# Reading a nanobody interface, one replacement at a time

The surface covered here is a mostly helical patch with loops along its edges. Greasy side chains fill much of it, while a few charged ones offer places for a salt bridge. It belongs to a bacterial EndoU nuclease domain-containing protein from Bacillota, and the binder is a nanobody. Structures and binding outcomes alike are computed: each verdict is a prediction read from a modelled interface, and nothing was measured.

Target sequence: MLGGALDLTGAGGAKLDKTLMKELAESGVKYNADDVVMITKTVDGKLLWLEKGNASSGLKHIVDGHAVHFADKGITDIPSLLNKVLNTTPIKTGSSAKGLYADYLINGIKYRVAYGTNGYIVSFYPID

Starting nanobody: EVQLVESGGGLVQAGGSLRLSCVASGISHDFRALAWYRQPPGNERDWVATINDEKPKPADSVKGRFTVSRDNAKNTLYLQMNSLEPEDTATYYCWDFLEYIWGQGTLVTVSS

This is the structural model for those sequences.
């Protein structure tokens, strides 16, 4: 990790949890196993995962719309940050026509995570 | 497997210009995931510029002097650097937010 950029060493070293990947595989939801870049359980026990995705959802969608906002905050490893965020208690949750969301406050920065009812992460971005 | 190769670095006098290229190979998607970073001698890597939502987004320190662009047909991200200053001396790197890989870098030296 290069300190001035906060994380320039590449993909975060976080290993995908084999137990959670097995749980996802057994759940019956549609997902692309080779494209999963982050999986975790939230503090209230919901299984969420992030895929490389496409223009509409997932890591590509996050990068296309928000890479500059993360880069400006010194973040190179977006999935690693998302994992840290999801392991805290949300300050707000809700739903919209586009799905579910949870908001988090980490070190003075608010984030929104948007996800589907099956746990697929759609988007992630700072809201302040 | 994606590989990133930067080129175009060299020695240039202050006030001069350089154009850097980052050629991505093994990639089949567009390059909005790519960004330019730089590492000055003895310092950490800092973000320089990316294209966000089809618009170039430079860091404040290089705004007005550096312009990022891309050529999807050539799988290439460019960094046009104008009005170069000695403080721009660094190894310049391309980063892929989707594949989590760095290129090997290209050295830019700006003399006064």

Residues are counted straight along each chain, not by an antibody numbering scheme. In the starting model, the binder's third loop (CDR3) lies over the target's Leu59, Lys60, Val63, Ala67, Thr76 and Ile78. Arg32 in the first loop (CDR1) pairs with the target's Asp64, and Glu99 in CDR3 pairs with its Lys52. Each step below is compared with the current lead, which at first is this starting design.

## p.Ala33Tyr + p.Glu99Asn

Introducing p.Ala33Tyr + p.Glu99Asn into the binder left its predicted affinity for the target about unchanged, so the lead stayed as it was. Position 33 is in CDR1, where the small alanine only grazed the target's Val63; tyrosine lay against Lys60 and Val63. In CDR3, asparagine gave up the salt bridge from Glu99 to the target's Lys52 and kept only a faint touch. A gain at one site may have offset a loss at the other, but the pair can't separate them.

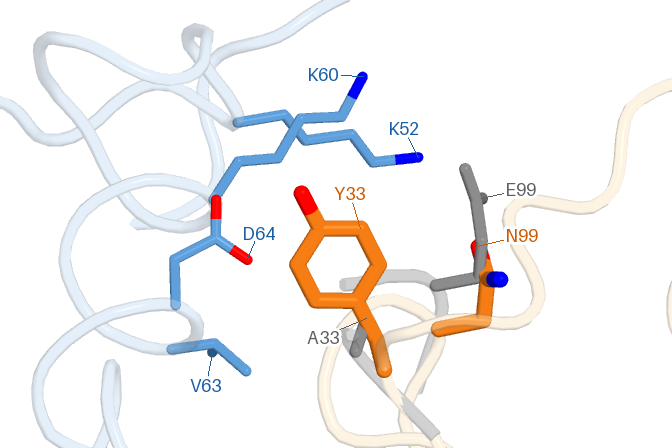
Close-up of p.Ala33Tyr + p.Glu99Asn near the target's Lys52, Lys60, Val63 and Asp64, with the old side chains in gray, the new ones in orange and the target's residues in blue. These views use one predicted model apiece and draw its polar contacts as dashes; the discussion ignores those that don't recur across predictions.

## p.Phe97Leu

Quick pass on p.Phe97Leu: it seems to hurt binding badly, by prediction, and it was not kept. Phe97 sits in CDR3 and packed against the target's Val63, Ala67, Thr76 and Ile78. With leucine there, the model gave no dependable placement, so there are no new contacts to read. Leucine is still greasy but smaller and not aromatic, so it probably fills this pocket less well.

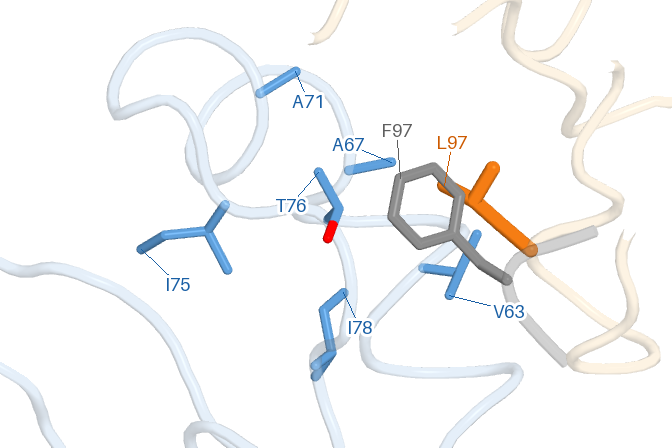
Close-up of p.Phe97Leu near the target's Val63, Ala67, Ala71, Ile75, Thr76 and Ile78.

## p.Phe97Arg + p.Tyr100Lys

Per the run, p.Phe97Arg + p.Tyr100Lys appears to compromise binding severely, and the starting design remained the lead. Both positions are in CDR3. Phe97 had its greasy pocket, while Tyr100 packed against the target's Ala11, Leu59 and Pro79. Neither new side chain could be placed with confidence. Putting positive charge on two largely nonpolar contact areas is a likely cause, though the two effects can't be told apart.

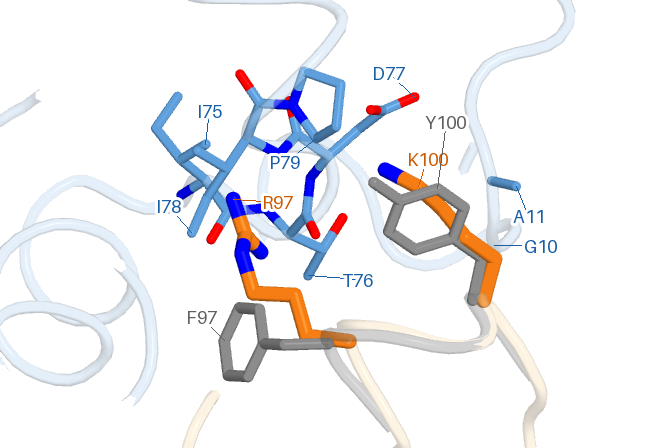
Close-up of p.Phe97Arg + p.Tyr100Lys, laid onto the earlier design's pose, near the target's Gly10, Ala11, Ile75, Thr76, Asp77, Ile78 and Pro79.

## p.Glu99Tyr

Checked p.Glu99Tyr in silico; it looks like a binder downgrade, and the lead did not change. Glu99, in CDR3, had formed a salt bridge with the target's Lys52. Tyrosine carries no negative charge to answer that lysine, and the model did not settle on a position for it. The lost charge pairing is the simplest inference.

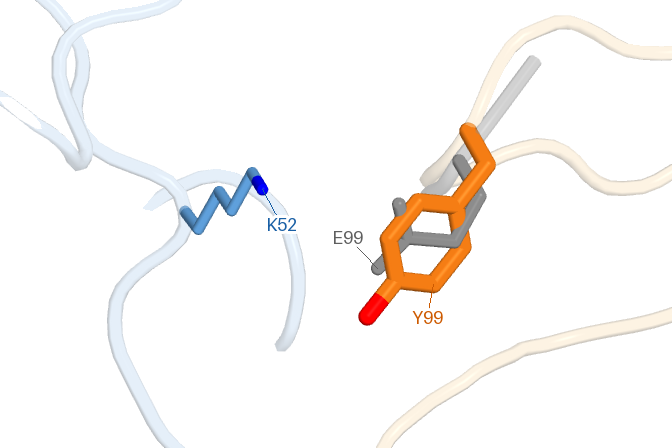
Close-up of p.Glu99Tyr near the target's Lys52.

## p.Leu98Ala

Introducing p.Leu98Ala into the binder sharply decreased its predicted affinity for the target, so it was dropped. Leu98 is in CDR3, where it packed against the target's Leu59, Lys60 and Val63. Alanine keeps the nonpolar character but loses most of the bulk, which probably leaves this contact underfilled. Its modelled pose was too uncertain to show what replaced it.

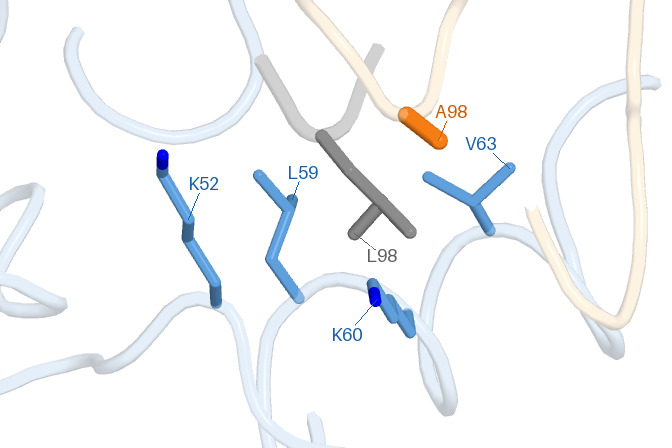
Close-up of p.Leu98Ala near the target's Lys52, Leu59, Lys60 and Val63.

## p.Arg32Lys + p.Leu98Arg

Quick pass on p.Arg32Lys + p.Leu98Arg: the pair seems to hurt binding a great deal, as modelled, and the lead stood. Arg32 in CDR1 had paired with the target's Asp64, with the target's like-charged Lys60 also close by. Leu98 had supplied greasy packing beside that same lysine. Neither replacement was placed reliably. An arginine at position 98 would bring positive charge towards Lys60, a plausible problem, but the lysine at 32 may have contributed too.

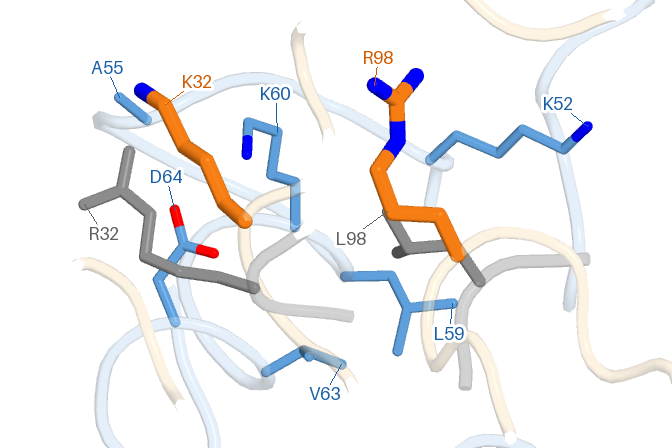
Close-up of p.Arg32Lys + p.Leu98Arg, laid onto the earlier design's pose, near the target's Lys52, Ala55, Leu59, Lys60, Val63 and Asp64.

## p.Tyr100Pro

Per the run, p.Tyr100Pro appears to compromise binding, so the starting design was still the lead. Tyr100 had packed against the target's Ala11, Leu59 and Pro79; the smaller proline only grazed Ala11. Elsewhere, the binder's Lys57 gained a salt bridge with the target's Asp72, while its Trp47 lost packing on Val68. The new charge pair evidently did not make up for the rest in the prediction.

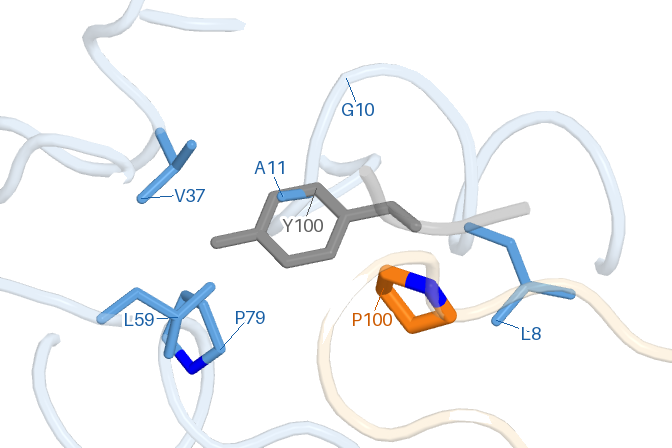
Close-up of p.Tyr100Pro near the target's Leu8, Gly10, Ala11, Val37, Leu59 and Pro79.

## p.Ala33Tyr + p.Leu98Ile

Checked p.Ala33Tyr + p.Leu98Ile in silico; it looks like a binder upgrade, and this design became the current lead. Tyr33 now packed against the target's Lys60, Val63 and Asp64 and formed a hydrogen bond with Asp64. Ile98 kept a greasy contact with Leu59 and Lys60 and reached Lys52, though it left Val63. The pose shifted, costing the salt bridge between the binder's Asp30 and Lys60. Tyrosine's mix of aromatic surface and polar group suits this spot, but the credit belongs to the pair.

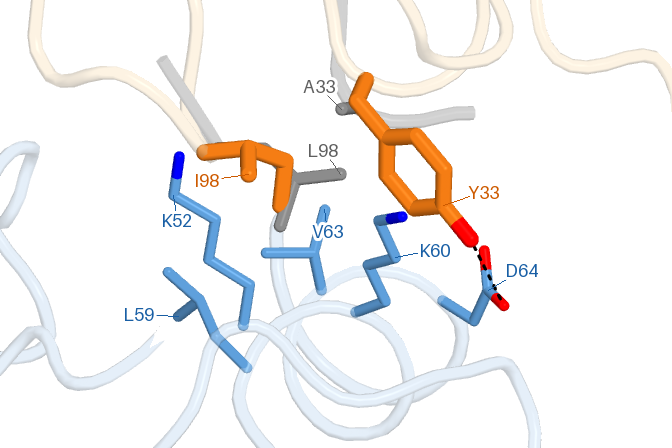
Close-up of p.Ala33Tyr + p.Leu98Ile near the target's Lys52, Leu59, Lys60, Val63 and Asp64.

## p.Tyr33Met + p.Phe97Thr

Introducing p.Tyr33Met + p.Phe97Thr into the binder decreased its predicted affinity for the target, and the lead was kept. Methionine gave up Tyr33's hydrogen bond to the target's Asp64 and packed instead on Ala67, Ala71 and Thr76. Threonine, smaller and more polar than Phe97, touched only Thr76. The binder settled into a different pose, so the losses can't be assigned to one replacement.

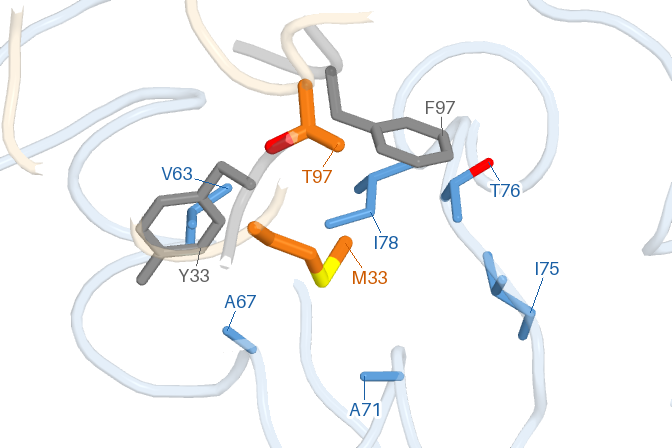
Close-up of p.Tyr33Met + p.Phe97Thr, with the old binder laid onto the new pose, near the target's Val63, Ala67, Ala71, Ile75, Thr76 and Ile78.

## p.Tyr100Leu

Quick pass on p.Tyr100Leu: it seems to help binding by a large margin, in the model's estimate, and it became the current lead. In the previous lead, Tyr100 packed against the target's Ala11, Gly12, Leu59, Asp77 and Pro79. Leucine kept only Pro79, and the pose shifted. The contacts therefore don't explain the gain; they would suggest a loss. What the step does show is that a broad aromatic footprint was not needed here.

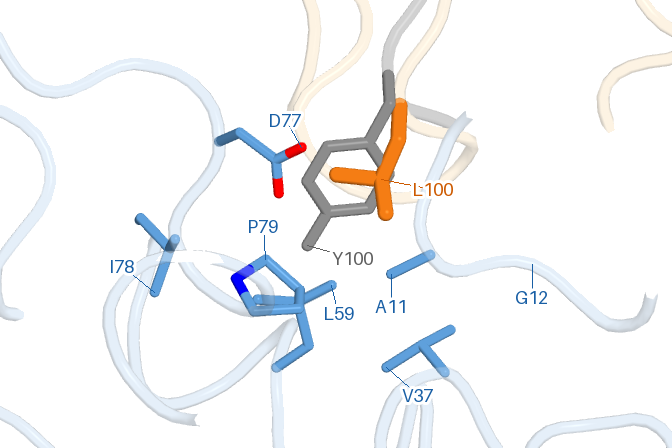
Close-up of p.Tyr100Leu near the target's Ala11, Gly12, Val37, Leu59, Asp77, Ile78 and Pro79.

## p.Asn52Val + p.Phe97Leu

Per the run, p.Asn52Val + p.Phe97Leu appears to compromise binding severely, and the lead was unchanged. Asn52, in the second loop (CDR2), had only grazed the target's Asp64; valine packed against Ala67, Val68 and Ala71. Leu97, however, kept just light touches on Leu59 and Thr76 in place of the phenylalanine's pocket. The poorer fill at 97 may outweigh the new packing at 52, as well as fresh contacts from Trp95 and Trp102.

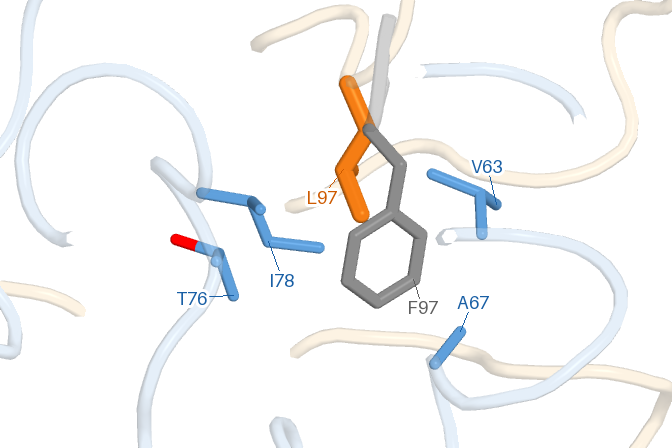
Close-up of p.Phe97Leu, from the pair p.Asn52Val + p.Phe97Leu, near the target's Val63, Ala67, Thr76 and Ile78.

## p.Arg32Glu + p.Leu100Phe

Checked p.Arg32Glu + p.Leu100Phe in silico; it looks like a steep binder downgrade, so the lead held. Glutamate replaced a salt bridge to the target's Asp64 with a like charge beside it, a likely source of repulsion. Phe100 packed widely, on Ala11, Gly12, Val37, Leu59 and Pro79, and Asn52 gained a hydrogen bond to the backbone of Asp64. More contacts did not bring a better prediction.

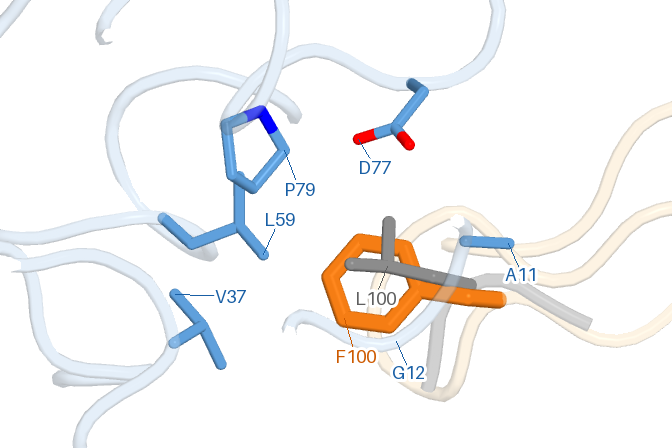
Close-up of p.Leu100Phe, from the pair p.Arg32Glu + p.Leu100Phe, near the target's Ala11, Gly12, Val37, Leu59, Asp77 and Pro79.

## p.Asn52Val

Introducing p.Asn52Val into the binder left its predicted affinity for the target about unchanged, and it was not carried forward. Alone, valine only grazed the target's Asp64 and Val68, little more than asparagine had done with Asp64. With so slight a contact before and after, a near-neutral result is unsurprising.

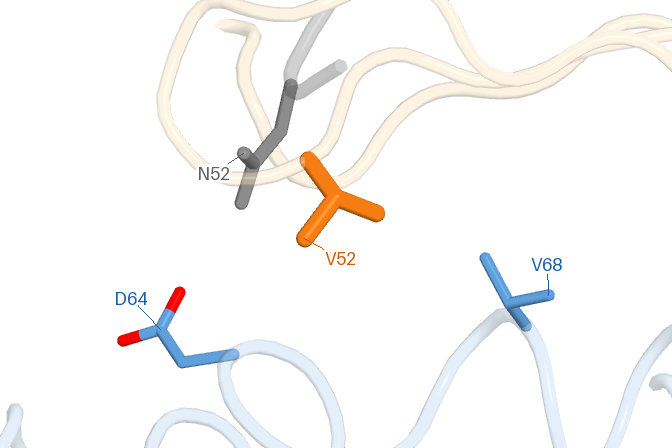
Close-up of p.Asn52Val near the target's Asp64 and Val68.

## p.Lys57Ser + p.Glu99Lys

Quick pass on p.Lys57Ser + p.Glu99Lys: the pair seems to hurt binding, by prediction, and the lead remained. In CDR2, serine grazed the target's Val68 much as Lys57 had. In CDR3, lysine lost the salt bridge to the target's Lys52 and found no steady contact. Two positive charges facing each other is the likelier trouble, though Tyr33 also lost its hydrogen bond to Asp64.

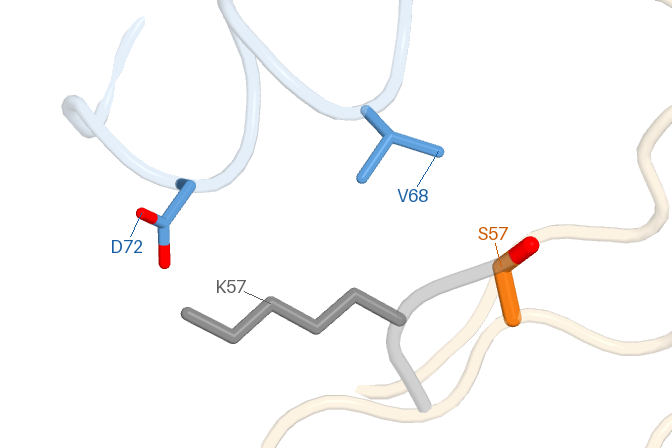
Close-up of p.Lys57Ser, from the pair p.Lys57Ser + p.Glu99Lys, near the target's Val68 and Asp72.

## p.Arg32Lys + p.Tyr33Arg

Per the run, p.Arg32Lys + p.Tyr33Arg appears to compromise binding severely, and neither replacement was kept. The lead had used Arg32 for a salt bridge to the target's Asp64 and Tyr33 for packing on Lys60, Val63 and Asp64. Neither new side chain had a trustworthy position. Arginine at 33 may sit poorly near Lys60, but the pair doesn't isolate it.

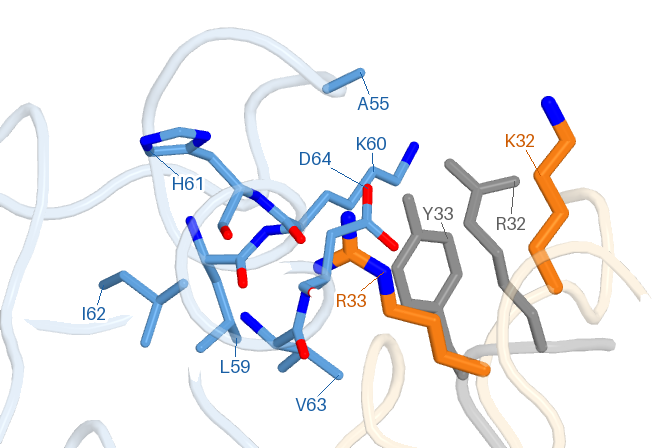
Close-up of p.Arg32Lys + p.Tyr33Arg, laid onto the earlier design's pose, near the target's Ala55, Leu59, Lys60, His61, Ile62, Val63 and Asp64.

## p.Asn52Tyr + p.Leu100Ile

Checked p.Asn52Tyr + p.Leu100Ile in silico; it looks like a binder upgrade, and it became the current lead. Tyr52 packed against the target's Gly65 and Val68, where asparagine had only brushed Asp64. Ile100 kept the same contact with Pro79 as leucine. The larger aromatic side chain at 52 is the visible change, but isoleucine's share remains unknown.

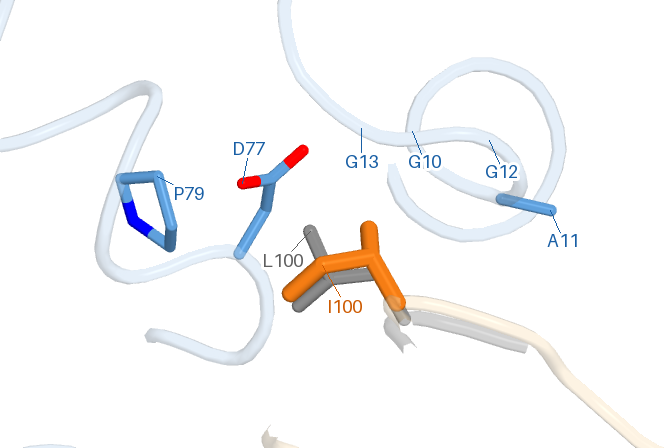
Close-up of p.Leu100Ile, from the pair p.Asn52Tyr + p.Leu100Ile, near the target's Gly10, Ala11, Gly12, Gly13, Asp77 and Pro79.

## p.Arg32Asn

Introducing p.Arg32Asn into the binder greatly decreased its predicted affinity for the target, so the lead was retained. Asparagine is uncharged and shorter; it lost the salt bridge to the target's Asp64 and made no steady contact. Tyr52 newly packed on Asp64, without rescuing the prediction. As a lone replacement, this ties the loss to position 32.

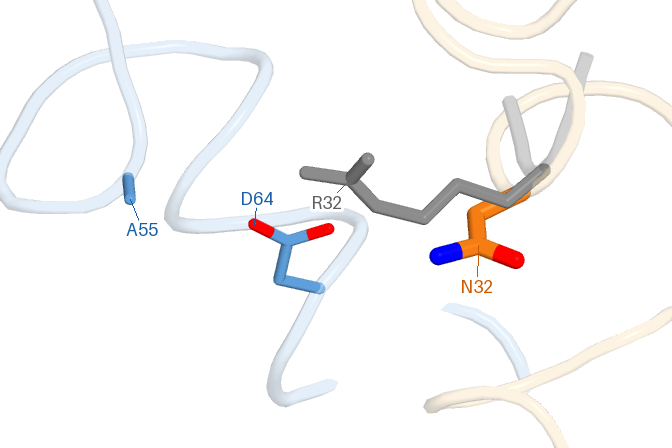
Close-up of p.Arg32Asn near the target's Ala55 and Asp64.

## p.Tyr52Leu + p.Lys57Tyr

Quick pass on p.Tyr52Leu + p.Lys57Tyr: it seems to hurt binding heavily, as computed, and the lead stayed in place. Leucine moved the contact at 52 from the target's Gly65 and Val68 to Ala67 and Ala71. Tyr57 packed on Ala71 and Thr76 and formed a hydrogen bond to the backbone of Ala71. The whole pose differed, so these local gains don't explain the drop, and neither replacement can be blamed alone.

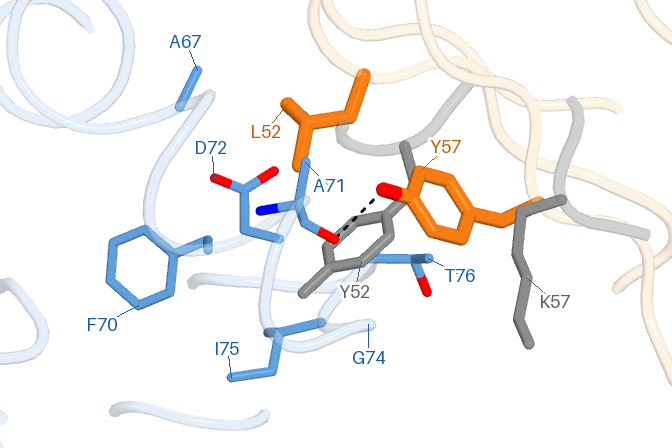
Close-up of p.Tyr52Leu + p.Lys57Tyr, with the old binder laid onto the new pose, near the target's Ala67, Phe70, Ala71, Asp72, Gly74, Ile75 and Thr76.

## The overall best design

The best design was the one carrying p.Ala33Tyr + p.Asn52Tyr + p.Leu98Ile + p.Tyr100Ile relative to the start. It was predicted to bind far better than the starting nanobody, with a confidently modelled interface.

Final nanobody: EVQLVESGGGLVQAGGSLRLSCVASGISHDFRYLAWYRQPPGNERDWVATIYDEKPKPADSVKGRFTVSRDNAKNTLYLQMNSLEPEDTATYYCWDFIEIIWGQGTLVTVSS

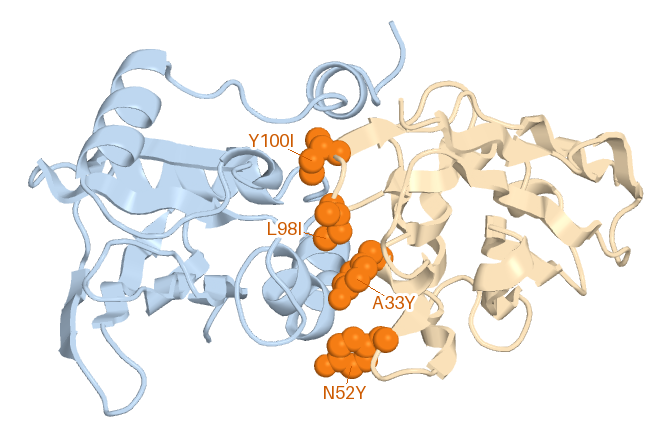
The whole final complex, with the target in pale blue, the binder in pale orange and the side chains that differ from the start shown as orange spheres.

## What this target wants from a binder

The predictions favor an arginine at position 32, paired with the target's Asp64. Losing it alone was costly, and glutamate and lysine fared badly too, though always in company. At 99, they favor a negative charge facing Lys52: tyrosine alone was worse, as was a pair with lysine, while asparagine was tolerated beside p.Ala33Tyr.

Position 97 favors phenylalanine, filling the pocket around Val63, Ala67, Thr76 and Ile78. Leucine alone was far worse, and no pair that replaced this residue did well. Position 98 favors a mid-sized greasy side chain: leucine or isoleucine, not alanine, and probably not arginine.

Tyrosine looks useful at 33, near Lys60, Val63 and Asp64, and at 52, over Gly65 and Val68, though both arrived in pairs. At 100, leucine clearly beat tyrosine and isoleucine was at least compatible with a further gain; proline was poor, and lysine and phenylalanine did badly in pairs. The main things to avoid are lost charge pairs, like charges facing each other, and underfilled greasy pockets. Counting contacts alone is a poor guide, as position 100 showed.